A nanobody against a bacterial TerB family protein, swap by swap

The starting design is a nanobody that sits against a largely helical face of its target, a bacterial TerB family tellurite resistance protein. Every structure and outcome here is a computational prediction, and none comes from an assay.

Target sequence: MNATDELMIRFYQHLGELFYAVAKADKVVRKEEERTLKAIISEEWLDLEDTEDEFHTDAAYQIESVFDALNDSDSEAEHWFEDFKLFKESHEQLFTPKVKELIMRTANSIASSFSGTNKSELDMLLRLELLLK

Starting nanobody: EVQLVESGGGQVETGGSLRLSCQASGSTDSIFFTAWFRQRPGKEREFVATITKSGDITTYGSSVKGRFTISRDNAKSTVYLQMNSLKPEDTAVYYCYADLLFGHSWGQGTQVTVSS

Predicted structure:
Amino acid sequence: MNATDELMIRFYQHLGELFYAVAKADKVVRKEEERTLKAIISEEWLDLEDTEDEFHTDAAYQIESVFDALNDSDSEAEHWFEDFKLFKESHEQLFTPKVKELIMRTANSIASSFSGTNKSELDMLLRLELLLK
Amino acid sequence: EVQLVESGGGQVETGGSLRLSCQASGSTDSIFFTAWFRQRPGKEREFVATITKSGDITTYGSSVKGRFTISRDNAKSTVYLQMNSLKPEDTAVYYCYADLLFGHSWGQGTQVTVSS
């Protein structure tokens, strides 16, 4: 796996951290949020670009793999938002307008998938919007 | 777990040069990329430079591109920041950062002071 492929794997893994932080913002990750993320990965993220992991599977599935691992560990949301923020700040070239739009659309869909967006999720979405500008 | 120790900071005149070092210890094979960030007095932290584990991809903040060079020596588990043509605006605490699969690690920082 070359350096560009490795960078794209990390990009998707950090997206998994972000979407977990959004879903975990009120301290509970709901099944509706998990299903919504998995659907959006299948419908939109798989088509973003062609990188494969070491098992020849589309690298965009790394979003789901990391989300599931963090959910299984019951990790705190804020730590993962900060980790994503540091990745974004150090790799601005990966965050094109198309990518930013897809990130915001995915995050909003997750936040609204369970009886509307609560206050903790709204705060996280506002912070994300400011980070992405 | 990864520990990062910065060194090489100090005081230098405008136009001078310094080389910062970031030595990693612990589970260093788990690092995906290493970066330098800095915090100027009264400002938010800002990105300076990053280098991938392989060393093949480097990226620089716009304020330092062309003046700073990031490099690595895998045998010493060390990442370097060569800072040339230093300006008073480069005065800051410089922090080493390591990206890990589930999280990150920060060094304690090293002060760089560029005098007029």
């Amino acid at each position: 796996m070359n350096a560009t492929d490795e960078l794209m794997i990390r990009f998707y893994q950090h997206l998994g951290e972000l979407f977990y932080a959004v879903a975990k913002a009120d301290k509970v990750v709901r099944k509706e949020e998990e299903r919504t993320l998995k659907a959006i990965i299948s419908e939109e993220w798989l088509d973003l670009e062609d990188t494969e992991d070491e098992f020849h599977t589309d690298a965009a599935y790394q979003i789901e793999s990391v989300f599931d691992a963090l959910n299984d560990s019951d990790s705190e949301a804020e730590h993962w938002f900060e980790d994503f923020k540091l990745f974004k700040e150090s790799h601005e070239q990966l965050f094109t307008p198309k990518v930013k739009e897809l990130i915001m659309r995915t995050a909003n869909s997750i936040a609204s998938s369970f009886s509307g967006t609560n206050k903790s999720e709204l705060d996280m979405l506002l912070r994300l919007e400011l980070l992405l500008k | 777990e990864v520990q990062l120790v910065e060194s090489g900071g100090g005081q230098v005149e405008t136009g001078g040069s310094l080389r910062l070092s970031c030595q990693a210890s612990g589970s260093t094979d788990s690092i995906f990329f290493t970066a330098w960030f800095r915090q100027r007095p009264g400002k938010e932290r800002e990105f300076v430079a990053t280098i991938t584990k392989s060393g093949d991809i480097t990226t620089y903040g716009s304020s330092v591109k062309g003046r700073f060079t990031i490099s690595r020596d895998n045998a010493k588990s060390t990442v370097y920041l060569q800072m040339n043509s230093l300006k008073p605006e480069d005065t800051a605490v410089y922090y080493c950062y390591a990206d890990l699969l589930f999280g990150h690690s920060w060094g304690q920082g090293t002060q760089v002071t560029v005098s007029s």

Residues are numbered sequentially along each chain, not by an antibody scheme. The binder's CDR3 reaches the target's Arg10, His14, Leu70, Trp80, Asp83 and Leu86. CDR1 rests against target Arg10, Phe87 and His91, and CDR2 against Ala3 and Leu7. The framework joins in too: binder Phe37 and Trp106 lie on target Leu86, Phe47 covers Glu89 and Ser90, and Arg45 forms a salt bridge with Glu82. Each design below makes one swap in the incumbent, the best design so far, and is compared with it.

The first design makes the swap F32Y in CDR1, where Phe32 lies against the target's Arg10. From what the model says, this likely has little or no effect on binding, so the incumbent stays. Tyr32 rests on the same arginine, suggesting that the ring makes the contact and the hydroxyl adds little.

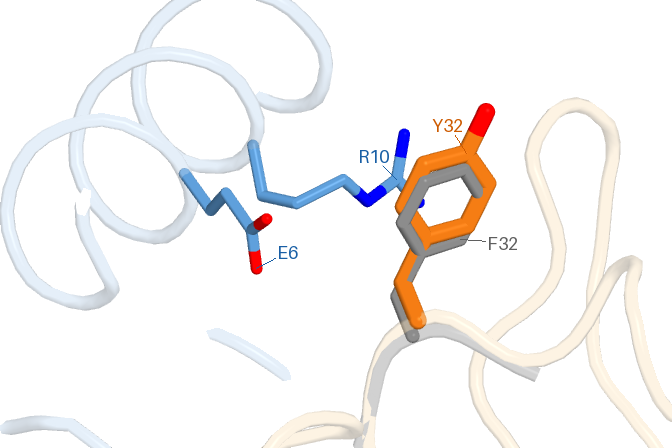
F32Y beside target Glu6 and Arg10, with the old side chain gray, the new one orange and target residues blue. These views use one predicted model apiece and draw its polar contacts as dashes; only those that persist from model to model count as bonds in the text.

In CDR3, L100K replaces a leucine whose backbone hydrogen-bonds to target Arg10. Carrying this swap, the binder is predicted to bind better and becomes the incumbent. Lys100 keeps the backbone bond and adds no contact, so the contacts do not explain the gain. A flexible, positive side chain may simply suit an exposed spot near this acidic target.

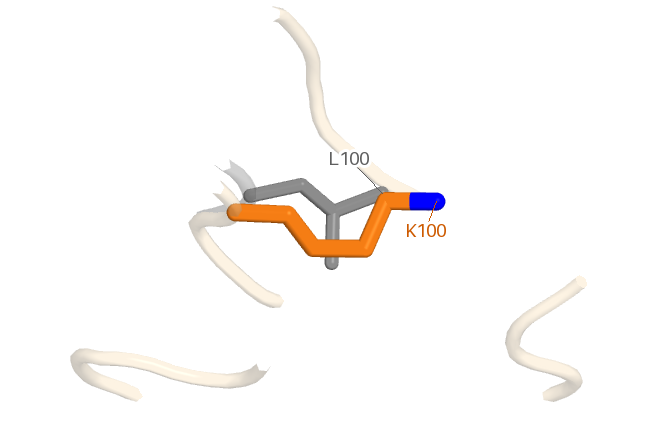
L100K, with no target residue close enough to be drawn.

F33L changes a CDR1 phenylalanine that nestles against the target's Phe87 and His91. The swap seems to diminish predicted affinity sharply. The model can no longer place the binder with confidence. Leucine is hydrophobic too, but probably cannot replace a broad, flat ring against these aromatic neighbors.

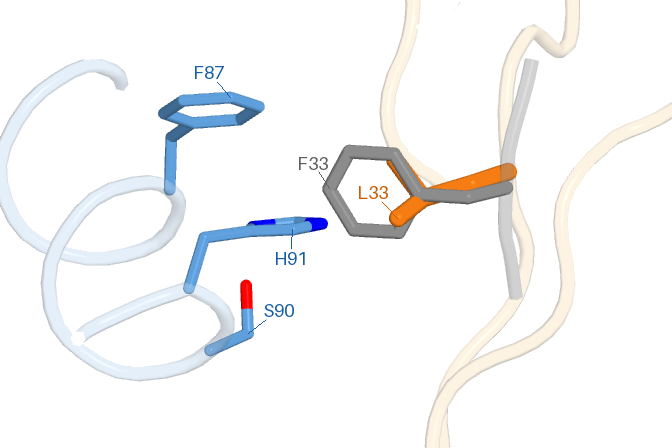
F33L with target Phe87, Ser90 and His91.

H104K alters CDR3's His104, which hydrogen-bonds to target Asp83 and lies against both it and Leu86. Given this swap, the model would expect greatly diminished binding. Lys104 only grazes target Glu82, Asp83 and Leu86. Elsewhere, binder Tyr97 gains a hydrogen bond to Asp83 and Leu101 settles on target Gln13, while Phe102 loses touch with target Val66. Opposite charge alone apparently cannot replace the histidine's fit.

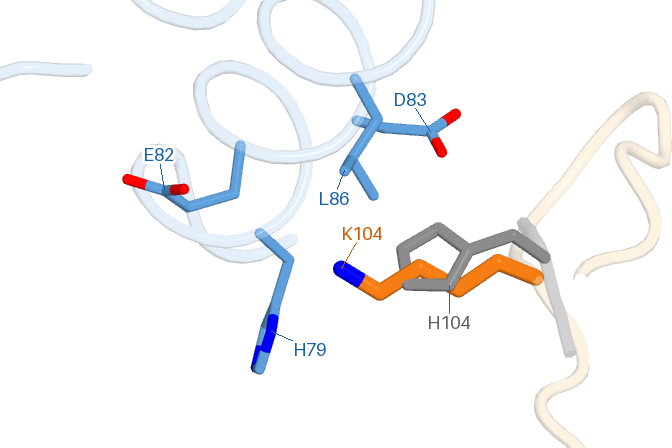
H104K with target His79, Glu82, Asp83 and Leu86.

Y97D puts aspartate at the base of CDR3, where Tyr97 leans on target Leu86. The predicted outcome for engagement of the target is a large loss. Asp97 finds no lasting contact. Binder Thr50 and Ile57 also part from target His91 and Leu7, respectively, and His104 loses its bond to Asp83. A short, charged side chain is a poor cover for leucine, and removing the ring seems to unsettle the wider interface.

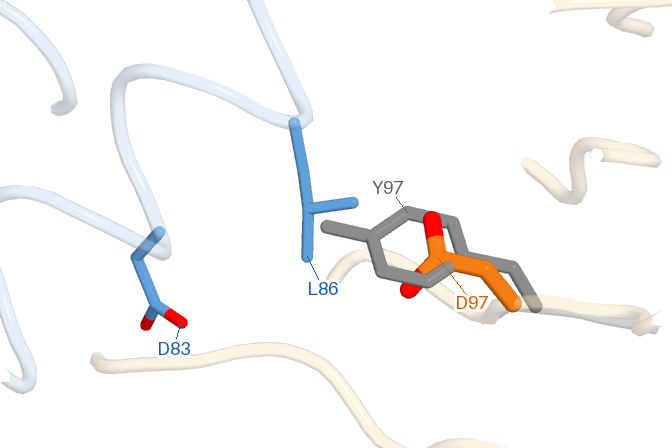
Y97D with target Asp83 and Leu86.

Y97P exchanges the same tyrosine, and its contact with target Leu86, for proline. From what the model says, this likely diminishes binding severely. No reliable bound arrangement emerges. Proline lacks tyrosine's reach and, having no backbone NH, may also disturb the strand leading into CDR3.

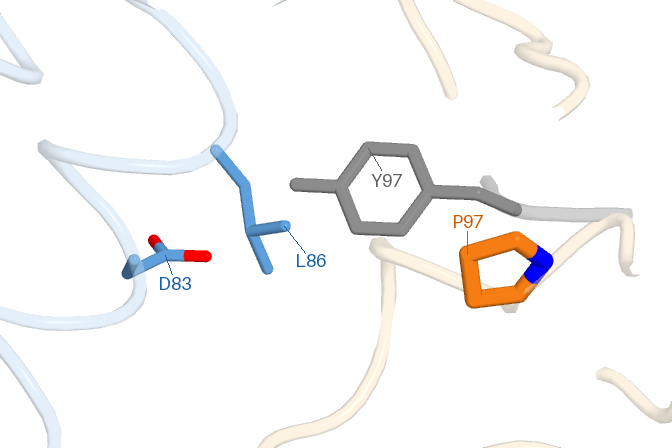
Y97P laid onto the earlier design's pose, with target Asp83 and Leu86.

Y97K offers lysine in place of the ring that rests on target Leu86. Carrying it, the binder is predicted to be far weaker than the incumbent, and its position on the target becomes uncertain. With aspartate, proline and lysine all faring badly, the simplest inference is that this site needs tyrosine's broad packing surface.

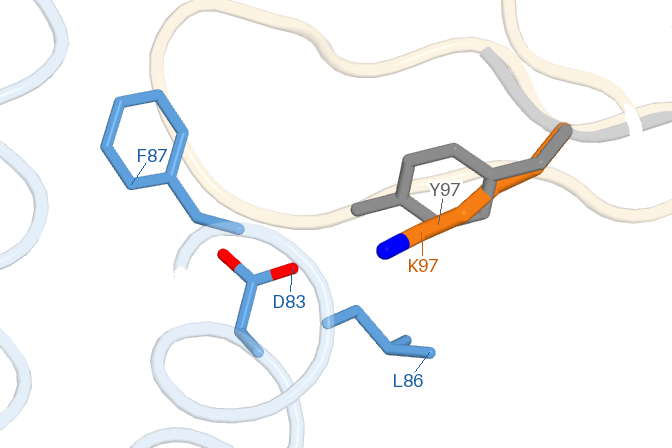
Y97K laid onto the earlier design's pose, with target Asp83, Leu86 and Phe87.

H104Y puts a larger ring where histidine bonds to target Asp83 and touches Leu86. The swap seems to cut modelled affinity heavily. Tyr104 lies against target His79 and Asp83, without the hydrogen bond or the Leu86 contact. Its hydroxyl probably sits too far out to stand in for a histidine nitrogen.

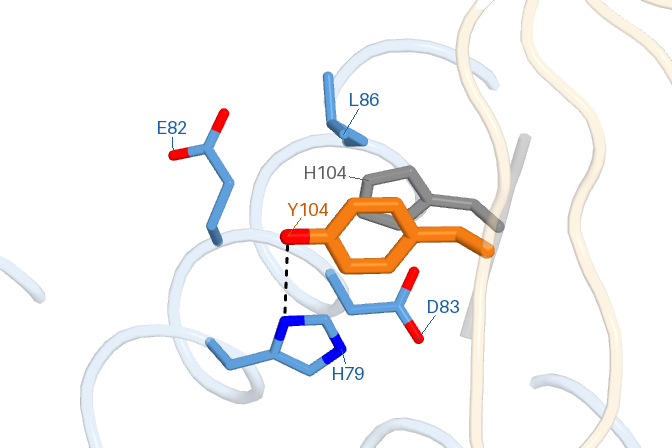
H104Y with target His79, Glu82, Asp83 and Leu86.

D99W replaces a CDR3 aspartate that forms a salt bridge with target Arg10 and a hydrogen bond with His14, while sitting near the like-charged Asp83. Given this swap, the model would expect much poorer binding. It settles on no convincing complex. Tryptophan removes the charge repulsion but cannot form the salt bridge, and is probably too bulky for this polar site.

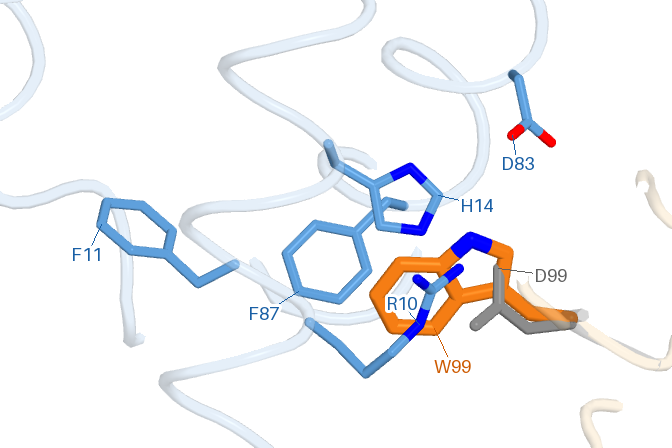
D99W laid onto the earlier design's pose, with target Arg10, Phe11, His14, Asp83 and Phe87.

L101D changes a CDR3 leucine that only brushes target Arg10 and Gln13. The computed outcome for engagement is a steep loss, and the binder's placement becomes unreliable. Such light contacts hardly explain this. The leucine may help shape the loop, or the acidic target may disfavor added negative charge here.

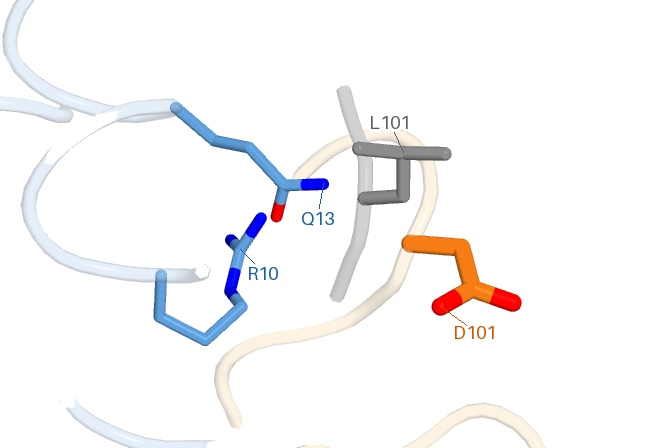
L101D laid onto the earlier design's pose, with target Arg10 and Gln13.

H104I substitutes isoleucine for the histidine that engages target Asp83 and Leu86. From what the model says, this likely diminishes binding, though less drastically than lysine or tyrosine. Ile104 touches target His79 and Asp83. All three replacements give up the hydrogen bond from this position and close packing on Leu86, which plausibly accounts for their losses. The contacts leave unclear why isoleucine costs less.

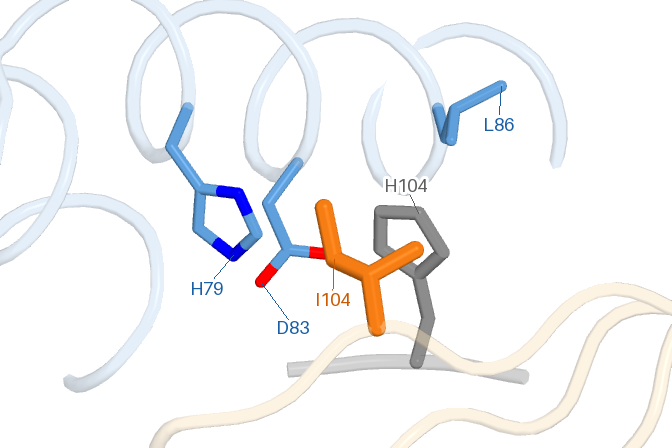
H104I with target His79, Asp83 and Leu86.

F102S shrinks a CDR3 phenylalanine that, in the incumbent, sits among target Val66, Ala69, Leu70 and Trp80. Carrying serine, the binder is greatly impaired in predicted binding. The model cannot dock it convincingly. A small polar side chain would leave this hydrophobic patch uncovered, probably removing an anchor for the loop.

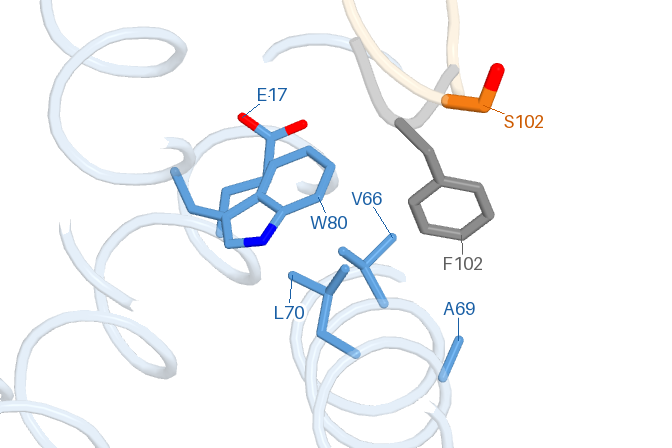
F102S laid onto the earlier design's pose, with target Glu17, Val66, Ala69, Leu70 and Trp80.

D99E lengthens by one carbon the acid that pairs with target Arg10 and His14. The swap seems to reduce predicted affinity substantially. Yet Glu99 keeps the salt bridge and hydrogen bond, packs against both partners and no longer sits close to Asp83, while binder Phe32 picks up target Glu6. These contacts do not explain the loss. Since tryptophan also fares badly, the site may have room only for something as short as aspartate.

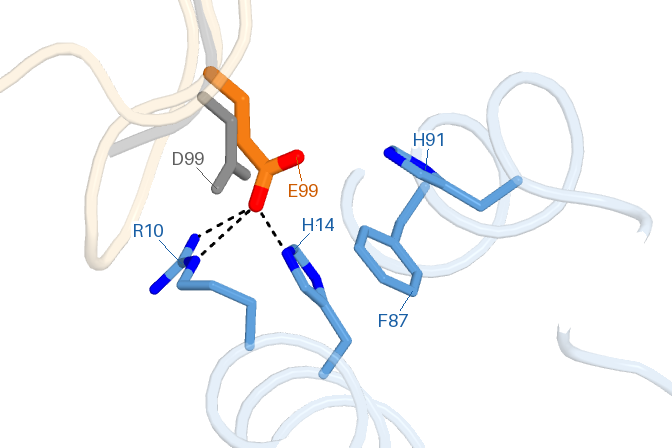
D99E with target Arg10, His14, Phe87 and His91.

K100W replaces the lysine adopted earlier, which contacts target Arg10 through its backbone. Given this swap, the model would expect markedly diminished binding. It finds no dependable binding position. Leucine and lysine both allow the backbone bond, so perhaps the bulkier, stiffer tryptophan upsets the loop's shape.

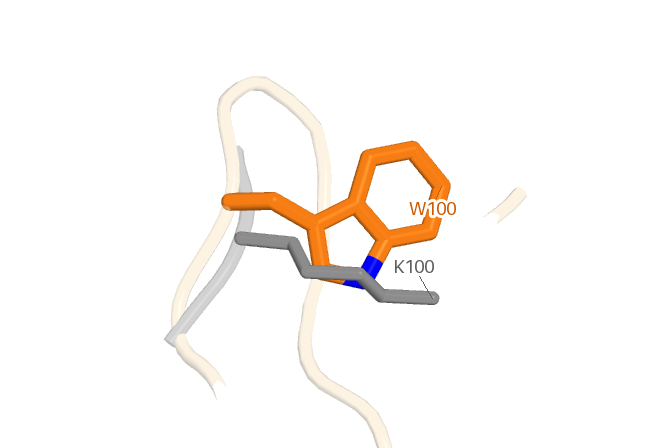
K100W, with no target residue near enough to be shown.

K53R changes a CDR2 lysine that has no persistent contact with the target. The predicted outcome for engagement is an improvement, and this design becomes the incumbent. Arg53 forms a salt bridge with target Glu6. The charge is unchanged, so the gain likely comes from arginine's longer reach and its flat guanidinium group, which pairs well with a carboxylate.

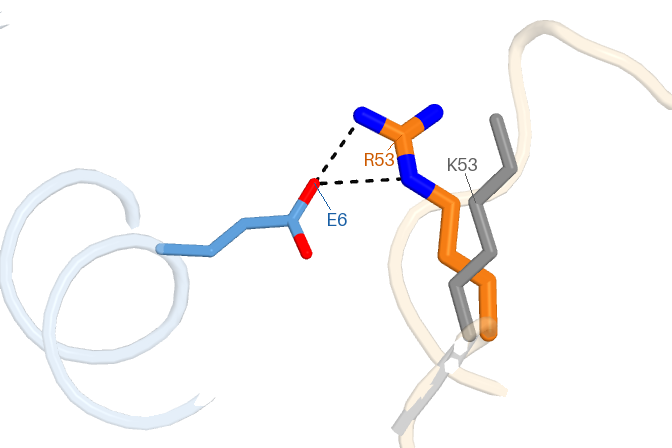
K53R with target Glu6.

The best design overall carries L100K and K53R. It is predicted to bind far better than the start, although confidence in its modelled interface is only moderate.

Final nanobody: EVQLVESGGGQVETGGSLRLSCQASGSTDSIFFTAWFRQRPGKEREFVATITRSGDITTYGSSVKGRFTISRDNAKSTVYLQMNSLKPEDTAVYYCYADKLFGHSWGQGTQVTVSS

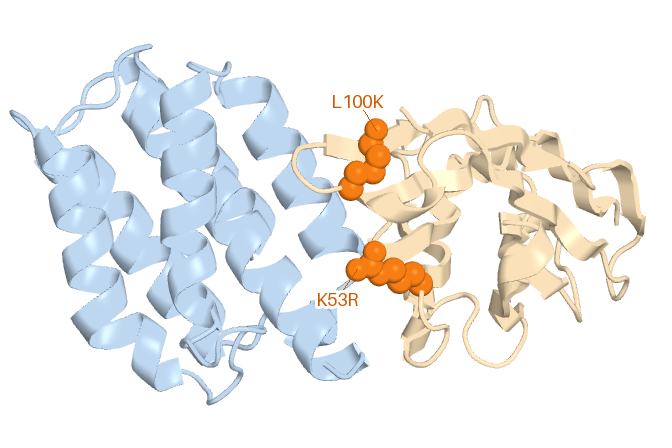
The whole final complex, with the target pale blue, the binder pale orange and the side chains that differ from the start as orange spheres.

Against this target, the predictions favor aromatic rings over its hydrophobic patches: binder Phe33 on target Phe87 and His91, Tyr97 on Leu86, and Phe102 on Val66, Ala69, Leu70 and Trp80. They also favor closely fitted polar partners, namely binder Asp99 for target Arg10 and His14, and His104 for Asp83. The computed gains lie outside this core, with arginine at binder position 53 reaching target Glu6 and lysine at 100. Position 32 accepts phenylalanine or tyrosine, and the contacts made by binder Phe37, Arg45, Phe47 and Trp106 remain untested.

The predictions argue against giving up the rings at binder positions 33, 97 and 102, replacing His104, enlarging Asp99, or putting tryptophan at 100 or aspartate at 101. In the core, even swaps that preserve charge or hydrophobicity are predicted to be costly, so shape appears to matter alongside chemistry.